Shaping a Minibinder for a YugN-like Protein

The target was a YugN-like family protein from Bacilli. Its site consisted of an exposed strand and the neighbouring strands and loops, rich in aromatic and acidic side chains.

Target sequence: MYFENTNLENLTADQELIVSVMKKNGLECDGGWDYERMTFDKRFDTREGRYYLRVFSYAKSGDVGAHDAILTLMKPVLGKYYYPHGVEYGDDEVYPAHLVKKCEEILKKVKLDLEAFKIHA

Starting binder, 70 residues: GRVRVPNRDLREFMLSLSPEFRGFYRHLASKGKPVKHFEVFDDDFTYLFYYDPEEDSYVVEYYPRRPPHQ

Here is the predicted structure of the unmutated complex.
Amino acid sequence: MYFENTNLENLTADQELIVSVMKKNGLECDGGWDYERMTFDKRFDTREGRYYLRVFSYAKSGDVGAHDAILTLMKPVLGKYYYPHGVEYGDDEVYPAHLVKKCEEILKKVKLDLEAFKIHA
Amino acid sequence: GRVRVPNRDLREFMLSLSPEFRGFYRHLASKGKPVKHFEVFDDDFTYLFYYDPEEDSYVVEYYPRRPPHQ
Repeated sequence: MYFENTNLENLTADQELIVSVMKKNGLECDGGWDYERMTFDKRFDTREGRYYLRVFSYAKSGDVGAHDAILTLMKPVLGKYYYPHGVEYGDDEVYPAHLVKKCEEILKKVKLDLEAFKIHA
Repeated sequence: GRVRVPNRDLREFMLSLSPEFRGFYRHLASKGKPVKHFEVFDDDFTYLFYYDPEEDSYVVEYYPRRPPHQ
């Protein structure tokens, strides 16, 4: 599912700032091996299944992994894991309401933390 | 990398990446309509699928999961 009301979509800032804020809020960095993309992930293991809160990003400038990279965030998503090789982000998948609410709270904190330290590119 | 895959070719495309994606394809097909966003992955790549209803196709973006070396 997509989180439409986070105001994180198209937010652009220094990679180091984004990585720091994401880690503070429990999202780990993943990817960057093509020097263009970085993904921020939080895994949830629930009775209903495994889910990932994900914020994809791409380099607006510089190479991902370099200290001076600037990232642009994409619309946050919640996906359901399907063992062993799939994740669905579709709207007609069932997402537990308690998990959706928790993810909204996390994303709100990420937005607030980024606003406190935001550098516009 | 990036490619476009017509919806009618989705099954063949996913199985050409890996026969292990068959189960996930069957799950997607059970929805009765195109799933707008999903991914599959193997040890080497993540493949992100985005449904385009105007073209009735998927834009597939793929990127490595491991550090480049060699």

Nothing was measured in a laboratory: every structure and outcome was a computer prediction. Each variant carried substitutions in the binder and was compared with the reference, the best design so far.

The first variant changed histidine 27 to asparagine and histidine 37 to arginine. His27 had hydrogen-bonded to target Tyr82 and Glu88, while His37 lay against target Tyr2 and Tyr89. The model expected binding to fall sharply. No reliable complex emerged, so the loss could not be traced to either substitution.

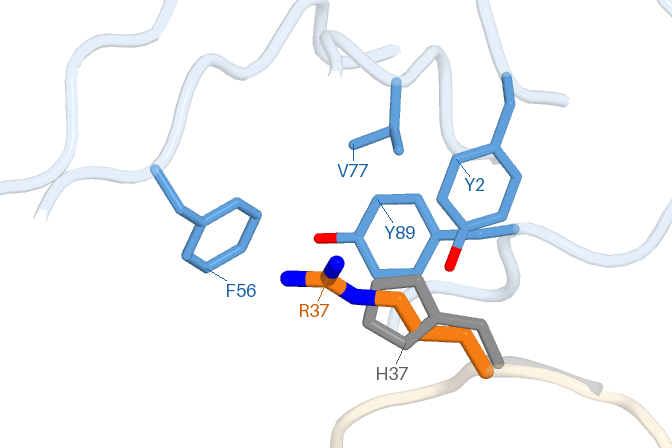
Histidine 37 to arginine, with the old side chain in gray, the new in orange, and target Tyr2, Phe56 and Tyr89 in blue. Each close-up shows one of several predicted models, with close polar atoms joined by dashes; some don't hold up in repeat predictions, and the text doesn't count them.

Next came lysine 36 to serine with glutamate 39 to arginine. The old residues had formed salt bridges with target Asp91 and Arg54, respectively. The predicted call was much worse. The binder had no dependable placement, perhaps because one positive side chain now faced another at target Arg54.

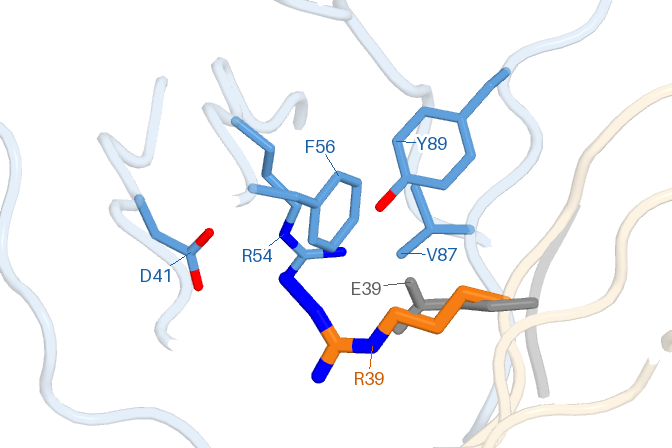
Glutamate 39 to arginine, with target Arg54, Val87 and Tyr89.

Phenylalanine 24 to lysine replaced a ring on the binder's second helix that rested on target Tyr82, Gly86, Val87 and Glu88. Modelled affinity probably sank far below the reference. The binding arrangement was uncertain, but a flexible, charged chain was presumably a poor substitute for a broad nonpolar face.

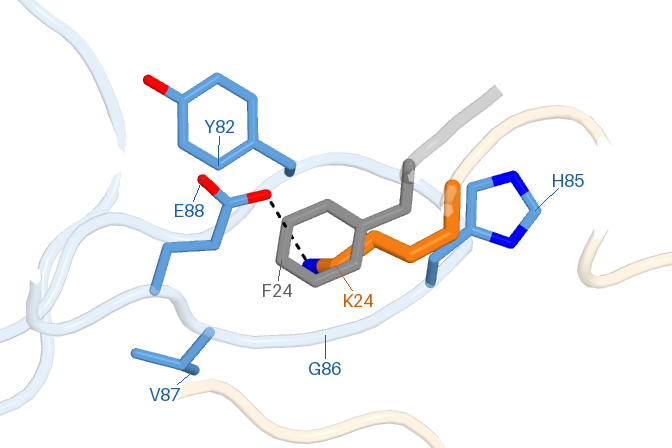
Phenylalanine 24 to lysine, with target Tyr82, Gly86, Val87 and Glu88.

Lysine 36 to threonine was paired with proline 67 to arginine. Lys36 had touched target Tyr2 and Asp91, and Pro67 target Trp33. With both in place, predicted binding fell. Thr36 only grazed target Gly90 and Arg67 found no lasting partner, although binder Arg66 now met target Trp33. Losses in either loop could have been responsible.

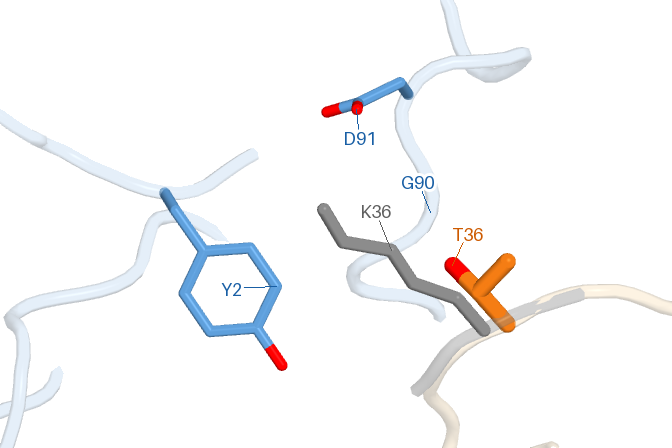
Lysine 36 to threonine, with target Tyr2, Gly90 and Asp91.

Phenylalanine 41 to glycine altered the binder's second strand, where the ring lay against target Tyr81 and His85. On the prediction, I judged it a loser for binding. The backbone hydrogen bonds to target His85 survived but the packing vanished, suggesting that the side chain mattered in its own right.

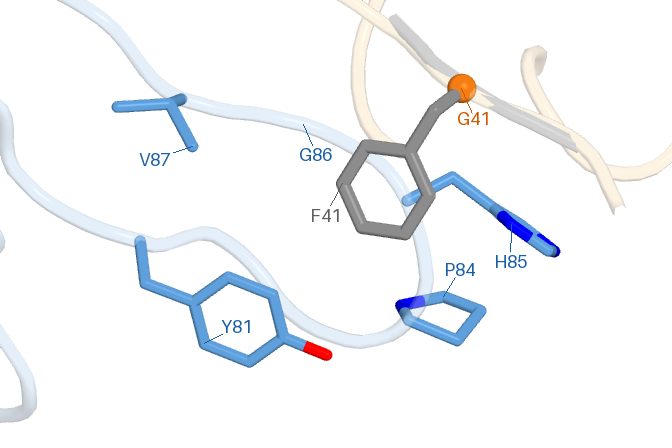
Phenylalanine 41 to glycine, with target Tyr81 and His85.

Valine 40 to methionine changed the adjacent residue, which only brushed target His85 and Gly86. The model expected binding to drop steeply. Met40 still made little contact. Elsewhere, binder Leu28 gained an interaction, while binder Phe24, His37 and Glu39 lost some of theirs. The longer chain may have disturbed the fit, though its own contacts did not explain so large an effect.

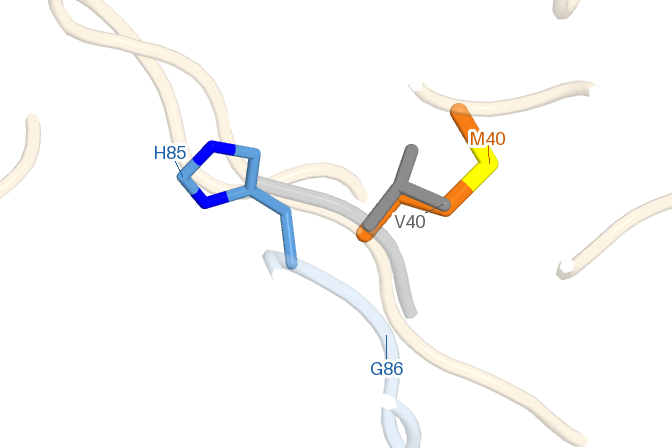
Valine 40 to methionine, with target His85 and Gly86.

Histidine 37 to isoleucine came with valine 40 to serine. His37 had engaged target Tyr2 and Tyr89, whereas Val40 hardly reached the target. The computed verdict was far worse. No trustworthy complex was found; losing the histidine ring or the strand-favoring valine could have contributed.

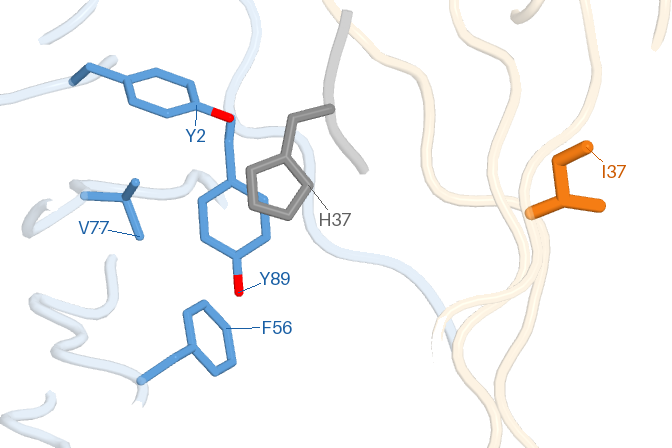
Histidine 37 to isoleucine, laid onto the earlier design's pose, with target Tyr2, Phe56 and Tyr89.

Another variant combined lysine 36 to arginine with phenylalanine 41 to tryptophan. Lys36 had met target Tyr2 and Asp91, and Phe41 target Tyr81 and His85. Predicted affinity probably rose above the reference, and both substitutions were carried forward. Arg36 kept the old partners and added a salt bridge to target Glu4, despite lying near the positive target Lys75. Trp41 extended its packing to target Gly86 and Val87. The added charge pair, the larger ring or both may have helped.

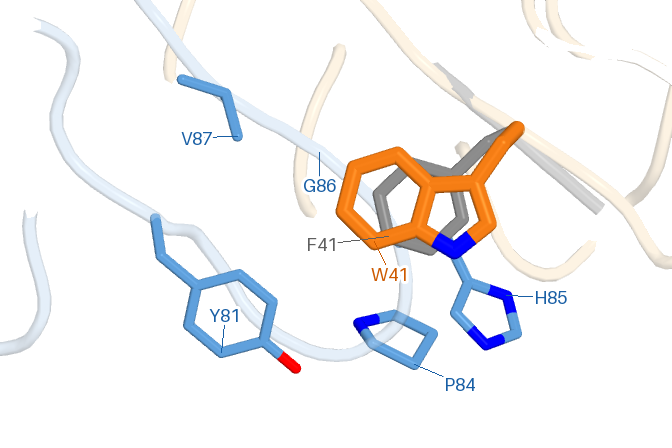
Phenylalanine 41 to tryptophan, with target Tyr81, His85, Gly86 and Val87.

Valine 3 to leucine, glycine 23 to aspartate, arginine 26 to glutamate and lysine 33 to arginine were made together. Only Lys33, in a loop, had a steady partner, target Asp92. With these in place, modelled binding rose, and the variant became the reference. Arg33 kept that salt bridge and the others still made no stable contact, so the contacts left the gain unexplained.

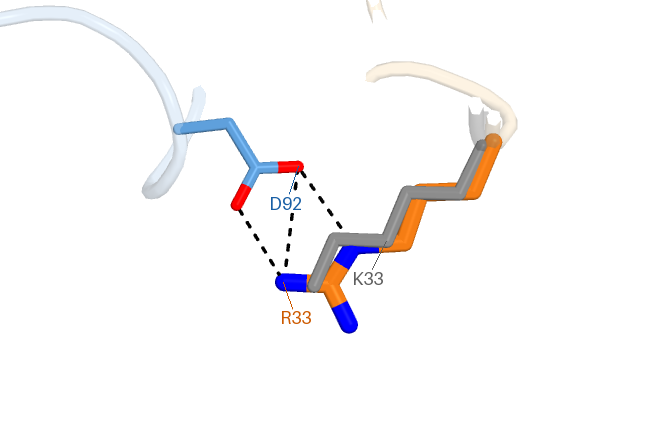
Lysine 33 to arginine, with target Asp92.

The next variant changed tryptophan 41 to phenylalanine, leucine 48 to aspartate, glutamate 61 to phenylalanine and proline 67 to arginine. On the target, the old residues had touched the patch around His85, then Phe56, Arg37 and Trp33, respectively. I counted it a predicted loser for binding. Phe41 no longer reached target Val87, and Phe61 had no steady partner. Asp48 paired with target Arg37, and Arg67 with target Asp30 and Asp41, though close to target Arg54. The new salt bridges apparently did not repay what was lost.

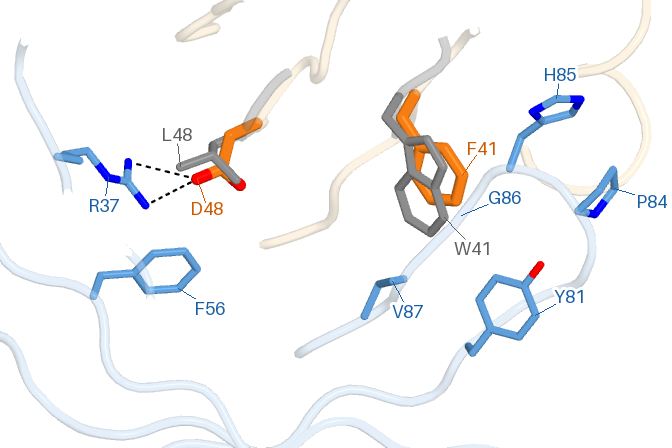
Tryptophan 41 to phenylalanine and leucine 48 to aspartate, with target Arg37, Phe56, Tyr81 and His85.

Glutamate 39 to tryptophan accompanied leucine 48 to methionine. Glu39 had bonded to target Arg54, Val87 and Tyr89, and Leu48 had leaned on target Phe56. The model expected much weaker binding. It could not place the binder with confidence, plausibly because a bulky neutral ring could not supply the glutamate's salt bridge.

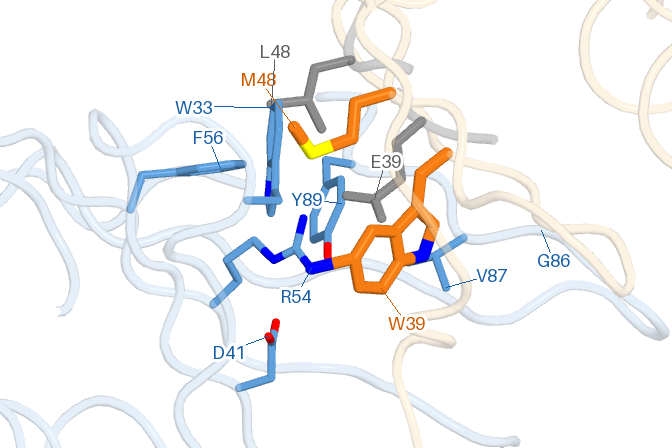
Glutamate 39 to tryptophan and leucine 48 to methionine, with target Arg54, Phe56 and Tyr89.

Tryptophan 41 to asparagine replaced the ring covering target Tyr81, His85, Gly86 and Val87. The predicted call was worse. Asn41 held only backbone hydrogen bonds to target His85, as glycine had, again pointing to the value of ring packing.

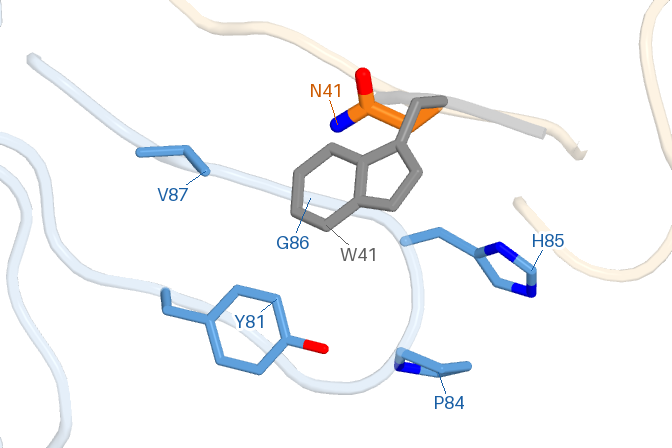
Tryptophan 41 to asparagine, with target Tyr81, His85, Gly86 and Val87.

Then came glutamate 20 to histidine, phenylalanine 38 to arginine, glutamate 39 to lysine and proline 64 to lysine. Glu20 had contacted target Pro84 and His85, Phe38 had skimmed the target strand, Glu39 had paired with target Arg54, and Pro64 had rested on target Trp33 and Asp34. Computed affinity probably sank far below the reference. No convincing pose remained. Charge reversal at position 39 was again a suspect, though it was not tested alone.

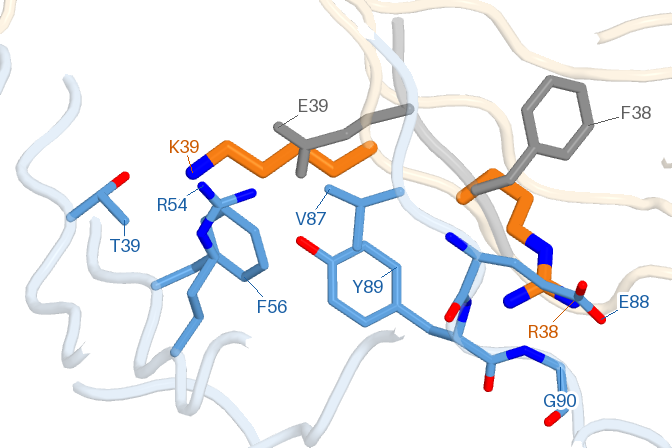
Glutamate 39 to lysine and phenylalanine 38 to arginine, laid onto the earlier design's pose, with target Arg54, Val87, Glu88 and Tyr89.

Lysine 31 to arginine changed a helix residue that bridged target Glu88 and Glu93. With arginine in place, predicted binding stayed about level, and the reference was kept. Arg31 preserved both salt bridges and added contacts, including a hydrogen bond to the backbone of target Asp92. The shared positive charge seemed to matter more than these additions.

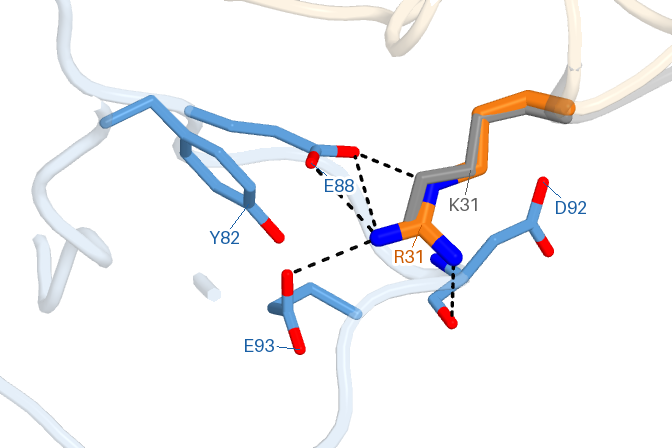
Lysine 31 to arginine, with target Glu88, Asp92 and Glu93.

Glutamate 20 to tyrosine was joined by valine 35 to histidine. Glu20 had touched target Pro84 and hydrogen-bonded to target His85, while Val35 sat against target Glu88. I rated the pair a heavy loser for modelled binding. The complex was too uncertain to read, though either larger side chain might have crowded the interface.

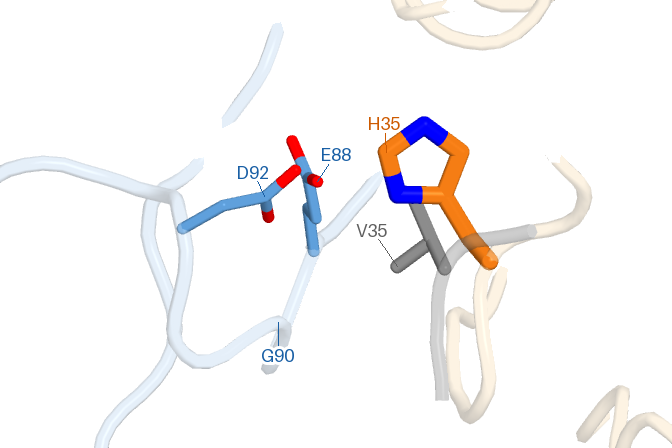
Valine 35 to histidine, with target Glu88, Gly90 and Asp92.

Tryptophan 41 to serine put a small polar residue where the ring met target Tyr81 and His85 through Val87. The model expected binding to fall. Ser41 retained backbone bonding to target His85 without the packing, so it probably lacked the same surface that glycine and asparagine did.

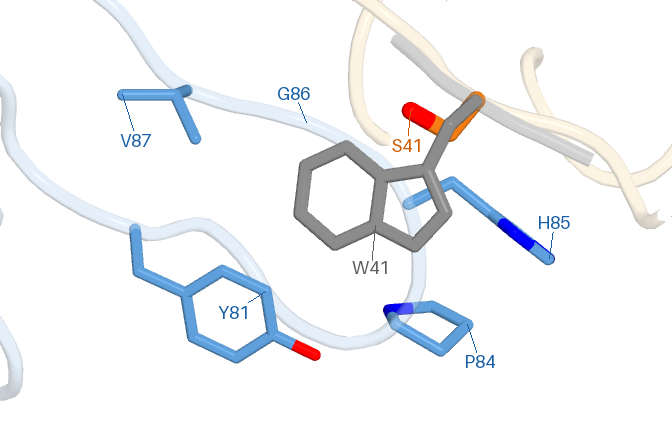
Tryptophan 41 to serine, with target Tyr81, His85, Gly86 and Val87.

Arginine 33 to leucine and glutamate 61 to aspartate altered the partners of target Asp92 and Arg37, respectively. The computed call was far worse. Leu33 lost its contact, although binder Lys31 picked up target Asp92, and Asp61 kept its salt bridge. The lost charge or the shorter acid may have mattered, but the contacts did not account for the size of the drop.

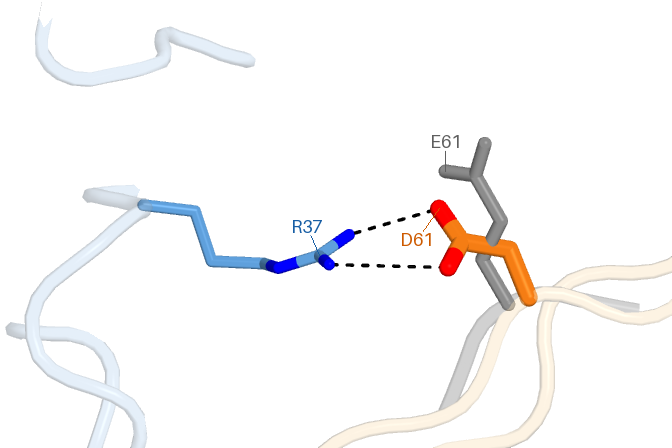
Glutamate 61 to aspartate, with target Arg37.

Phenylalanine 24 to asparagine exchanged the ring lying across target Tyr82 and Gly86 through Glu88 for a small amide. Predicted affinity probably fell far below the reference. Asn24 hydrogen-bonded to the backbone of target Tyr82, Tyr83 and His85, but the ring's packing was gone. Together with the lysine result, this suggested a need for a large nonpolar surface here.

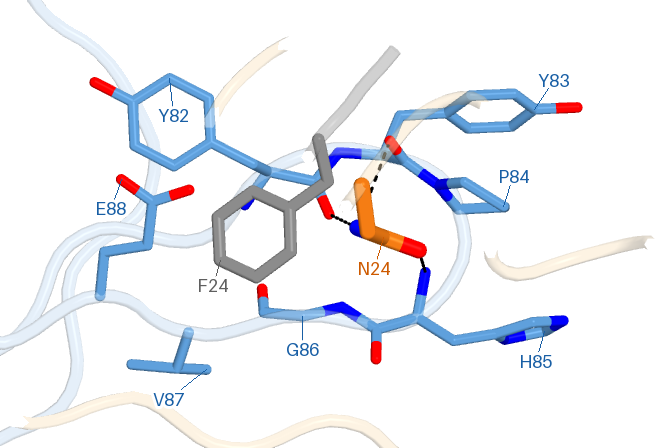
Phenylalanine 24 to asparagine, with target Tyr82, Tyr83, His85 and Glu88.

Leucine 48 to glutamine changed a residue on the binder's third strand that touched target Phe56. With glutamine in place, modelled binding rose, and the substitution was kept. Gln48 lay against the same ring, so the contacts did not explain the gain. A neutral polar tip may have suited a spot near charged target residues.

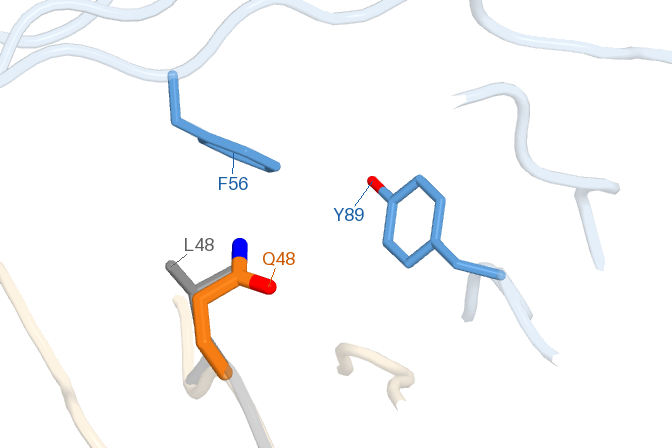
Leucine 48 to glutamine, with target Phe56 and Tyr89.

That variant was the best overall, with predicted binding far better than at the start. It carried Leu3, Asp23, Glu26, Arg33, Arg36, Trp41 and Gln48 as its substituted residues.

Final binder: GRLRVPNRDLREFMLSLSPEFRDFYEHLASKGRPVRHFEVWDDDFTYQFYYDPEEDSYVVEYYPRRPPHQ

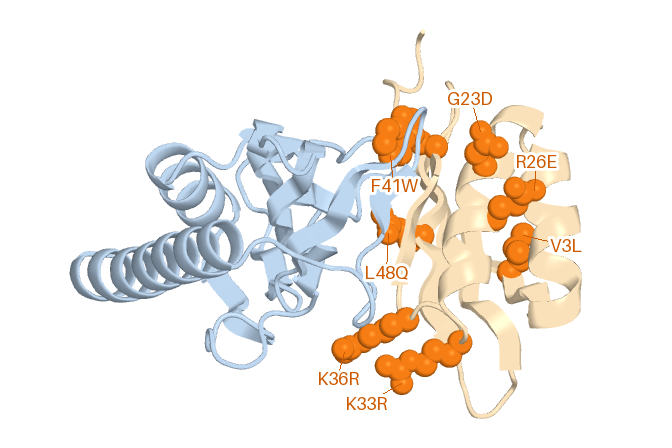
The final complex, with the target in pale blue, the binder in pale orange, and side chains that differ from the start as orange spheres.

The predictions favored a binder whose second strand paired, backbone to backbone, through positions 37, 39 and 41 with target Tyr89, Val87 and His85. The clearest side-chain preferences, drawn from single substitutions, were phenylalanine at binder position 24, an aromatic ring at 41 (tryptophan in the best design), valine over methionine at 40 and glutamine over leucine at 48.

Combined substitutions gave less direct support for binder Glu39 facing target Arg54, His27 and His37 against the target's tyrosines, Glu20 beside target His85, Glu61 beside target Arg37, and prolines 64 and 67 on target Trp33. The favored designs also met the target's acidic residues with positive side chains: lysine or arginine at 31, and arginine at 33 and 36. The predictions argued against a positive or bulky residue at 39 and, most directly, against trading the rings at 24 and 41 for small or polar side chains, even when these offered new hydrogen bonds.